Side-chain swaps in a minibinder against a Deinococcus PadR-family regulator

The starting design was a helical minibinder of 93 residues, which sat mainly with its fifth helix against a transcription regulator PadR N-terminal domain-containing protein from Deinococcus. All structures and binding outcomes described here were predicted computationally, and none was measured.

Target sequence: MARVPHTSPHTRAVLAALLAAYPAHRYGYDLSKQTELKSGTLYPILQRLHEQGYLVAEWEASPHAGKPPRHIYRLTEDGLRLAREQRGENQRLRLKGALA

Starting design: QPSAEEIYRAAKRLLARTARRYGRDAGRAAAEEVLKLPPEQSEIARKLAEKFLKVLEKLPDGEFDSFVDEVEKLSDSLVMGYLSHMIDYLDDQ

Predicted starting complex, target first:
Amino acid sequence: MARVPHTSPHTRAVLAALLAAYPAHRYGYDLSKQTELKSGTLYPILQRLHEQGYLVAEWEASPHAGKPPRHIYRLTEDGLRLAREQRGENQRLRLKGALA
Amino acid sequence: QPSAEEIYRAAKRLLARTARRYGRDAGRAAAEEVLKLPPEQSEIARKLAEKFLKVLEKLPDGEFDSFVDEVEKLSDSLVMGYLSHMIDYLDDQ
């Protein structure tokens, strides 16, 4: 079984936010607020995840009544797997820090 | 005859480069020209221009260069979502 690709702390935060919403989608501005990453940091991460096949960027499939559709982001199956693996690694690191 | 996608890519390039080289007012005028397209030629290009104009309406001058940089460098798949993000961000200011 292949090892989890190495990810940055900012990328892990984005994956965690998308995982917390799964299977629901997130709007970009909501991701920015949840991760505290500004657009200049967030969008290169989203673009890289999209290029690597870990997330989908698409129009909202069922927009709210009376509102225009907006772009949404969600994890692919590969992205879900990656996010779950990164969550487990983060929990182990937090435990190590608490016990140090 | 160019496809809707080809028109969208051309519009993205036009808006970003015009705003970069000639400033906010020129970028607004370029977007207004894209909005003259019939919807059947490229609805997505028209949507791009609408969002671009909405951002320019509220965007502070200090954020202009970074905004244009992002529009130019983000992929076709991500730029529309970025514009929606910026509209939401500016509405909260």

Near the start of helix 5, binder L78 lay among target L46, Q47, H50 and Y73, and binder M80 rested on target W59 and H71. Further along, binder Y82 and H85 met target S39 and Y43, while binder D88 formed a salt bridge with target R70, and the end of the helix covered target Y29. In the preceding loop, binder L74 touched target Y43, and the backbone of binder S75 hydrogen-bonded to target Q47. Each design below was made by swapping binder residues in the incumbent, the best design up to that point.

1. Judged against the starting design, E70Q/L78F/G81D conferred improved predicted binding. In helix 5, F78 kept the neighbors of the leucine and also reached target A57 and H71, as a broader ring might. G81 had only grazed the target, whereas D81 hydrogen-bonded to target Y43 and Y73 and to the backbone of target H71. A carboxylate is well suited to accepting such bonds from tyrosine hydroxyls and backbone amides. In helix 4, Q70 settled against target G40, which the glutamate had scarcely reached. Binder M80, H85 and D88 lost their packing against target H71, G28 and Y29, respectively. The gain could not be assigned to any one swap, and all three were carried forward.

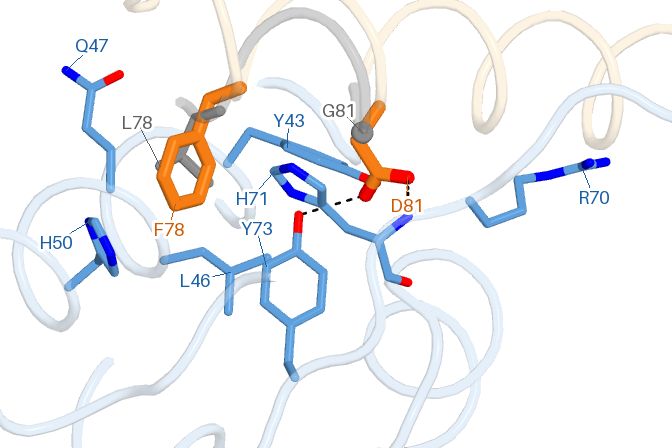
L78F and G81D among target Y43, L46, Q47, H50, H71 and Y73, with old side chains in gray, new ones in orange and target residues in blue. Each close-up shows one of several predicted models, with close polar atoms joined by dashes; the discussion ignores those that don't recur across predictions.

2. Introduced into the incumbent, L74I/D81H/S84T was a severe setback for predicted binding. Loop residue L74 had lain against target Y43, and S84 in helix 5 against target R70, but the variant could not be placed reliably on the target. Histidine is bulkier than aspartate and lacks its negative charge, so it may have disrupted the hydrogen bonds at position 81, although that swap was not isolated.

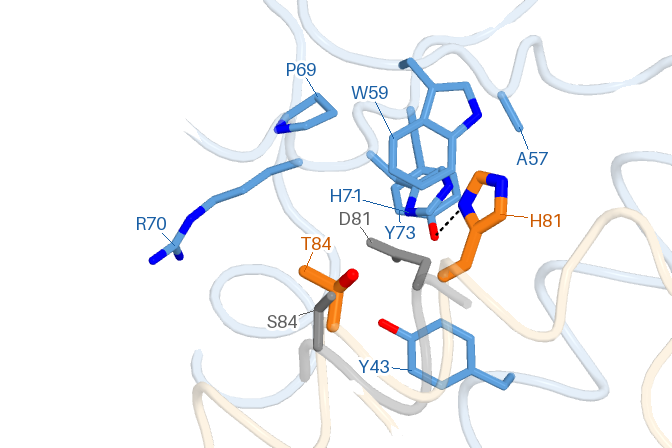
D81H and S84T near target Y43, W59, R70, H71 and Y73.

3. Under F78R, the predicted affinity moved sharply downward. The phenylalanine had filled the pocket lined by target L46, Q47, H50, A57, H71 and Y73, and with arginine no dependable binding mode emerged. The likely cause was the cost of burying a charged group where a nonpolar ring had fitted. The incumbent kept F78.

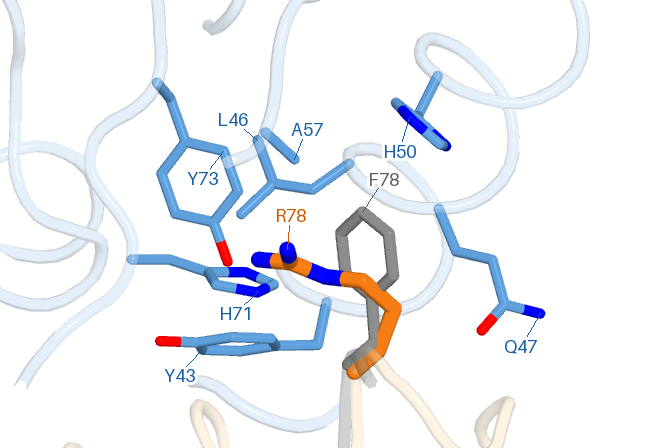
F78R, laid onto the earlier design's pose, among target L46, Q47, H50, A57, H71 and Y73.

4. Compared with the incumbent, S84T conferred improved modelled binding. Serine and threonine both lay against target R70, so the contacts did not explain the gain, though the added methyl group may have fitted more snugly along the arginine side chain. The swap was carried forward. Its benefit here suggested that the loss in design 2 had come from L74I, D81H or both.

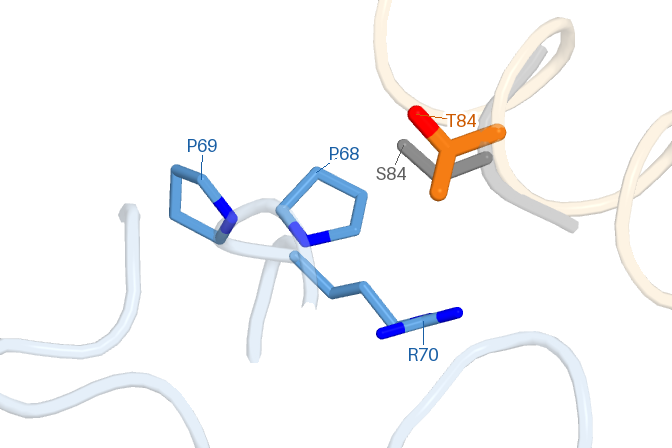
S84T beside target P68, P69 and R70.

5. Introduced into this binder, T18I/V79L was an improvement for predicted binding. Neither position 18 in helix 1 nor position 79 in helix 5 made lasting contact with the target, before or after. Elsewhere, binder L74 gained contact with target P44 and binder S77 with target W59, while binder D92 lost its hydrogen bond to target Y29. The larger nonpolar side chains may have adjusted the binder's own packing, and with it the presentation of helix 5. Both swaps were carried forward, their separate effects unknown.

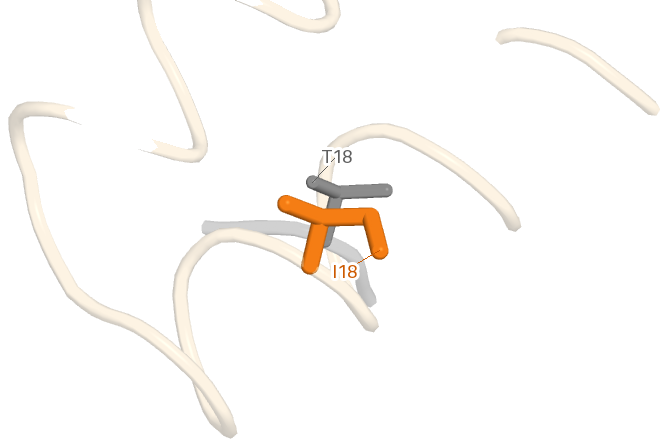
T18I, with no target residue close enough to be drawn.

6. Under M80L, the computed affinity did not move appreciably. Leucine rested on target W59 just as methionine had, which suggested that either nonpolar side chain could cover the indole ring from this position in helix 5. The incumbent retained M80.

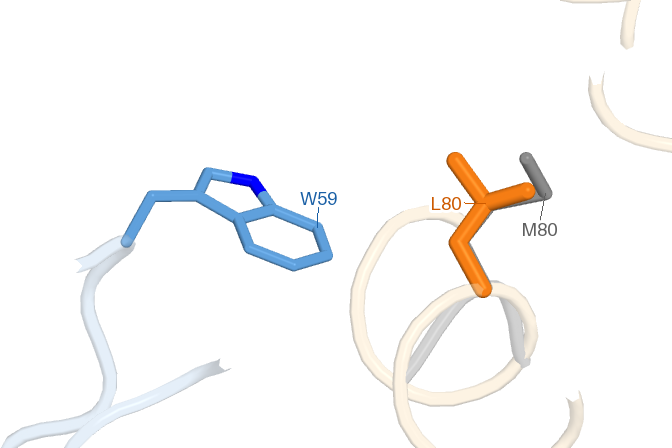
M80L beside target W59.

7. Judged against the incumbent, I44E/K51Q/S77P conferred greatly diminished predicted binding. In helix 3, position 44 stayed clear of the target, and position 51 lost a glancing contact with target P68. Near the start of helix 5, S77 had leaned on target W59, whereas P77 met target H71. Binder F78 lost target H71, binder M80 left target W59, and binder D81 gave up its hydrogen bond to target Y43 while gaining one to target H71. New contacts from binder L74 to target Q47 and binder F78 to target L55 evidently did not compensate.

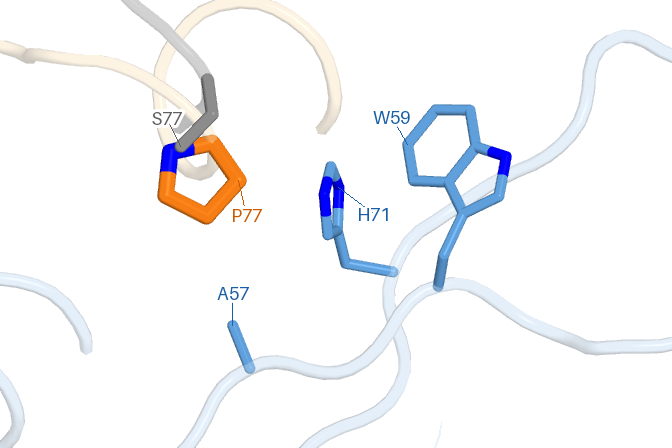
S77P near target A57, W59 and H71.

8. Introduced into the incumbent, R17E/S42G/S77P was a major setback for modelled binding. Position 17 in helix 1 and loop position 42 lay away from the interface in both forms. P77 again met target H71 in place of W59, while binder F78 lost target A57 and H71 and binder M80 lost target W59. A similar rearrangement with different accompanying swaps pointed toward the proline.

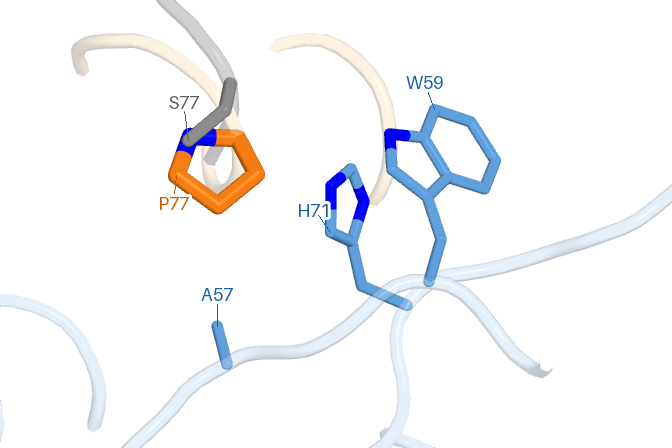
S77P with target A57, W59 and H71.

9. Under A4P/S77P, the expected affinity fell steeply. Position 4, early in helix 1, did not engage the target as either residue. P77 shifted from target W59 to H71, and binder F78 and M80 lost the same contacts as in design 8. Proline is often tolerated in the first turn of a helix, so the trouble may have lain in its ring taking space beside target H71 that binder F78 had used.

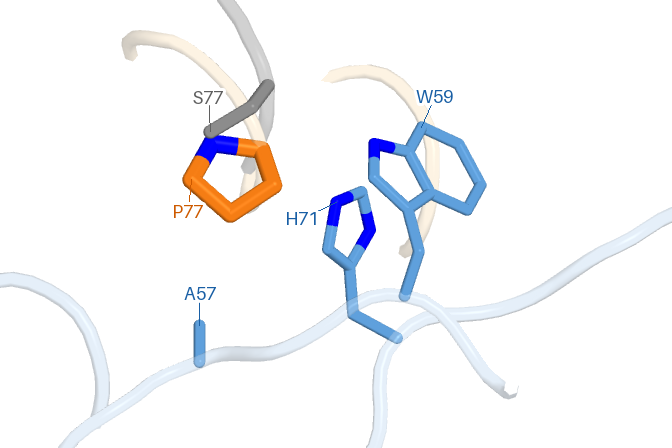
S77P alongside target A57, W59 and H71.

10. Relative to the incumbent, S77P/M80L conferred much weaker predicted binding. P77 moved onto target H71, and L80 no longer held target W59. Binder F78 lost target A57 and H71, and binder D81 exchanged its hydrogen bond with target Y43 for one with target H71. Because M80L alone had been neutral and had kept its contact, this design implicated the proline more directly.

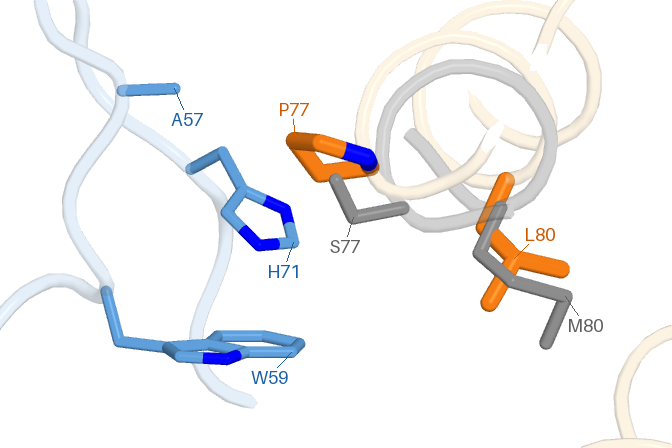
S77P and M80L near target A57, W59 and H71.

11. In this binder, R24P/K47L/S77P was a large setback for computed binding. Position 24 in helix 2 and position 47 in helix 3 had no persistent target contact in either incumbent or variant. P77 once more traded target W59 for H71, which binder F78 lost. Binder M80 stayed on target W59 this time, so its departure was apparently not required for the decline.

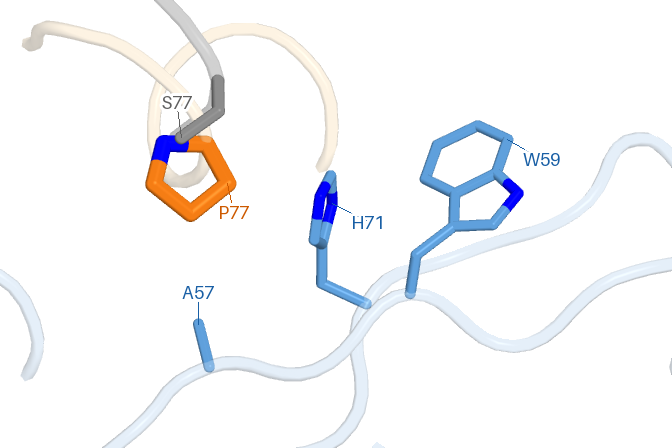
S77P and the neighboring target residues A57, W59 and H71.

12. Under I44E/K47L/S77P, the predicted affinity moved far downward. Neither helix 3 swap brought a contact with the target. With P77 against target H71 instead of W59, binder F78 parted from target A57 and H71, and binder M80 from target W59. This was again consistent with poorer seating of the start of helix 5.

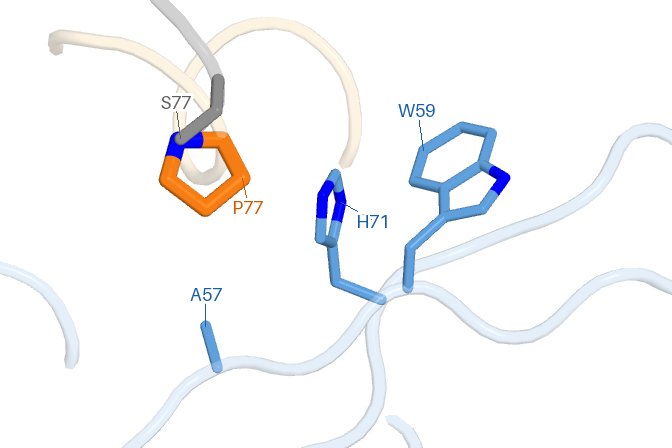
S77P beside target A57, W59 and H71.

13. Judged against the incumbent, K73F/L74T/D81S conferred severely diminished modelled binding. K73, at the end of helix 4, had touched target P44, and L74 had covered target Y43 and P44. The variant gave no trustworthy arrangement of the complex. Threonine offers less nonpolar surface than leucine, and serine lacks the reach and charge of aspartate, but the contributions of the three swaps could not be separated.

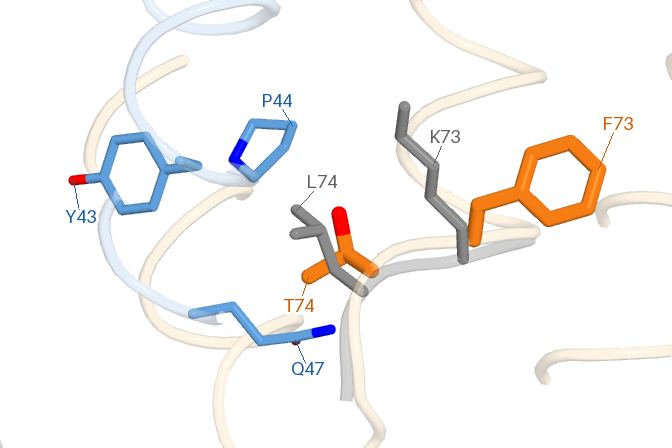
K73F and L74T, laid onto the earlier design's pose, near target Y43, P44 and Q47.

14. Introduced into the incumbent, L74F/M80L/D81Y was a serious setback for predicted binding. The variant's position on the target was too uncertain for contacts to be assigned. Since M80L alone had been neutral, suspicion fell on the new aromatic rings. Y81 may have been too large for the space among target Y43, H71 and Y73, and F74 may have crowded target Y43 and P44.

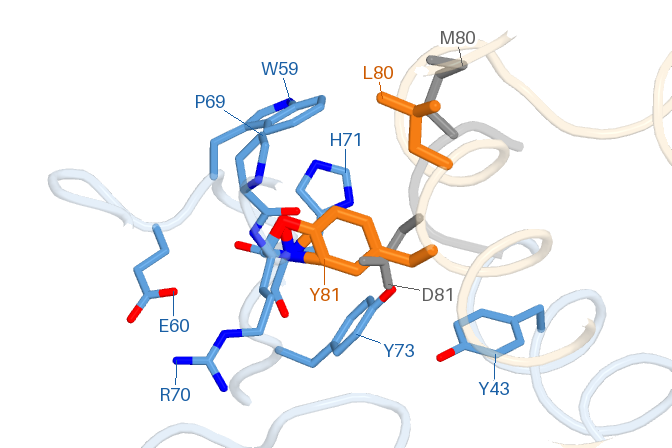
D81Y and M80L among target Y43, W59, R70, H71 and Y73.

15. Under D81T, the computed affinity dropped sharply. The aspartate had linked target Y43, Y73 and the H71 backbone, and this swap alone left the binder without a credible placement. A neutral, branched threonine probably could not reproduce those hydrogen bonds. The starting design had docked with glycine here, so an ill-fitting side chain may have carried a cost beyond the missing bonds, a reading also compatible with the histidine, serine and tyrosine variants.

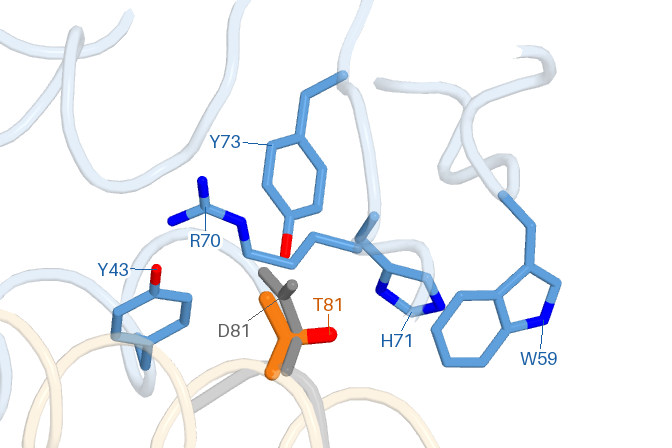
D81T near target Y43, W59, R70, H71 and Y73.

16. Compared with the incumbent, L59I/M80L conferred essentially no change in predicted binding. Binder position 59, in a loop, remained off the interface, and L80 took over the methionine's contact with target W59, in agreement with design 6. Neither swap was kept.

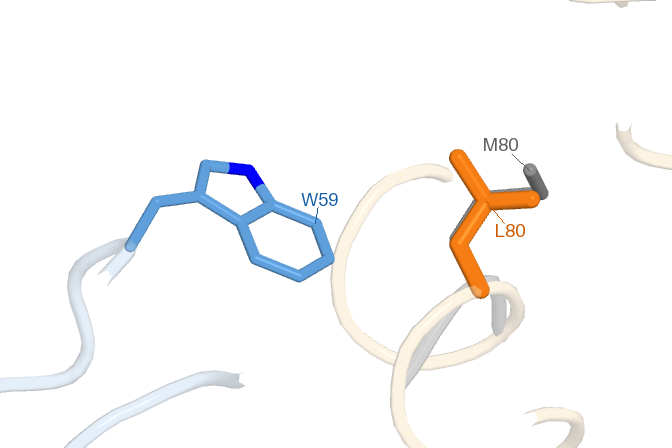
M80L next to target W59.

17. Introduced into this binder, S42G/D69E/S77P was a setback for expected binding. Loop position 42 and position 69 in helix 4 held no stable target contact in either form. P77 switched from target W59 to H71, binder F78 lost target A57 and H71, and binder M80 lost target W59. The contact changes matched those of design 8 and did not explain why the decline was smaller here.

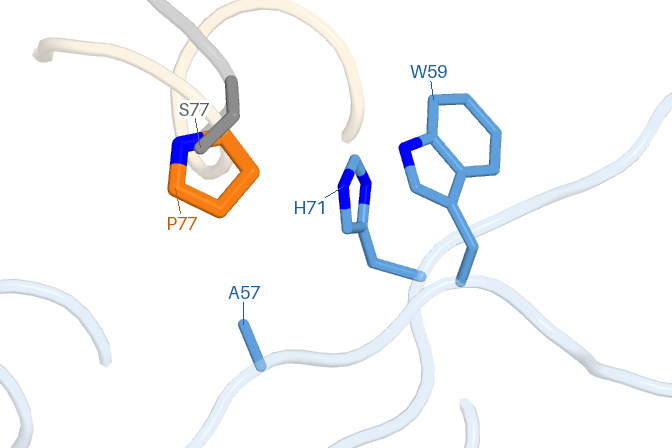
S77P shown with target A57, W59 and H71.

18. Under K73S/F78M/D88W, the predicted affinity moved strongly downward. S73 only brushed target Q47, where the lysine had rested on target P44. M78 stayed in the pocket but missed target A57 and H71, much like the original leucine. W88, late in helix 5, forfeited the salt bridge with target R70 and found no lasting partner. Binder Q70 and L74 also lost target G40 and P44, respectively, and binder S75 lost a hydrogen bond to target Q47. Any of the three swaps could have contributed, and the incumbent stood.

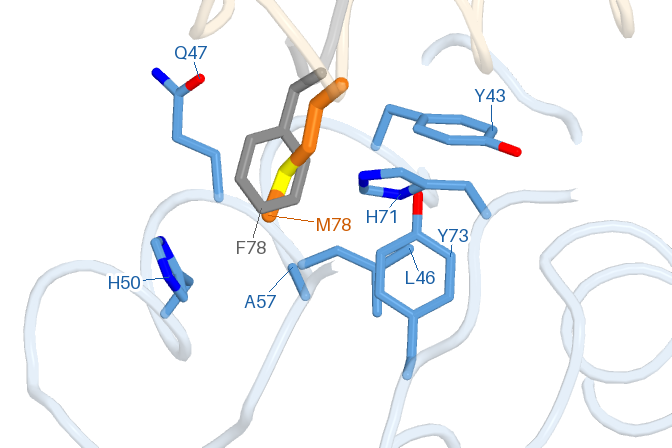
F78M among target L46, Q47, H50, A57, H71 and Y73.

The best design overall was design 5, which carried T18I/E70Q/L78F/V79L/G81D/S84T. It was predicted to bind far better than the starting design, and its interface was modelled with confidence.

Final design: QPSAEEIYRAAKRLLARIARRYGRDAGRAAAEEVLKLPPEQSEIARKLAEKFLKVLEKLPDGEFDSFVDQVEKLSDSFLMDYLTHMIDYLDDQ

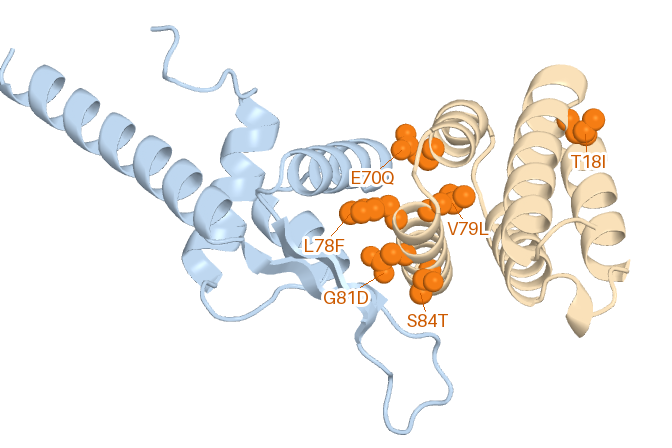
The whole final complex, with the target in pale blue, the binder in pale orange and the side chains that differ from the start as orange spheres.

For this target, the predictions favored a helix presenting a nonpolar aromatic ring and a short carboxylate one turn apart. Binder F78 filled the pocket bounded by target L46, Q47, H50, A57, H71 and Y73, and binder D81 hydrogen-bonded to target Y43, Y73 and the H71 backbone. On the same helix, they favored threonine over serine at position 84, beside target P68 and R70, and accepted methionine or leucine at position 80, on target W59. Away from the interface, they preferred the larger nonpolar pair I18 and L79 in the binder.

The favored design also had supporting contacts that were not tested singly. Binder Q70 hydrogen-bonded to the backbone of target G40, binder K73 and L74 covered target P44, and binder S75 hydrogen-bonded to target Q47. The rings of binder Y82 and H85 lay against target S39 and Y43, and the acidic binder D88 paired with target R70.

The predictions argued against arginine at binder position 78 and against proline in place of the small serine at 77. They also disfavored every design that replaced the aspartate at 81, whether with threonine alone or with histidine, serine or tyrosine alongside other swaps.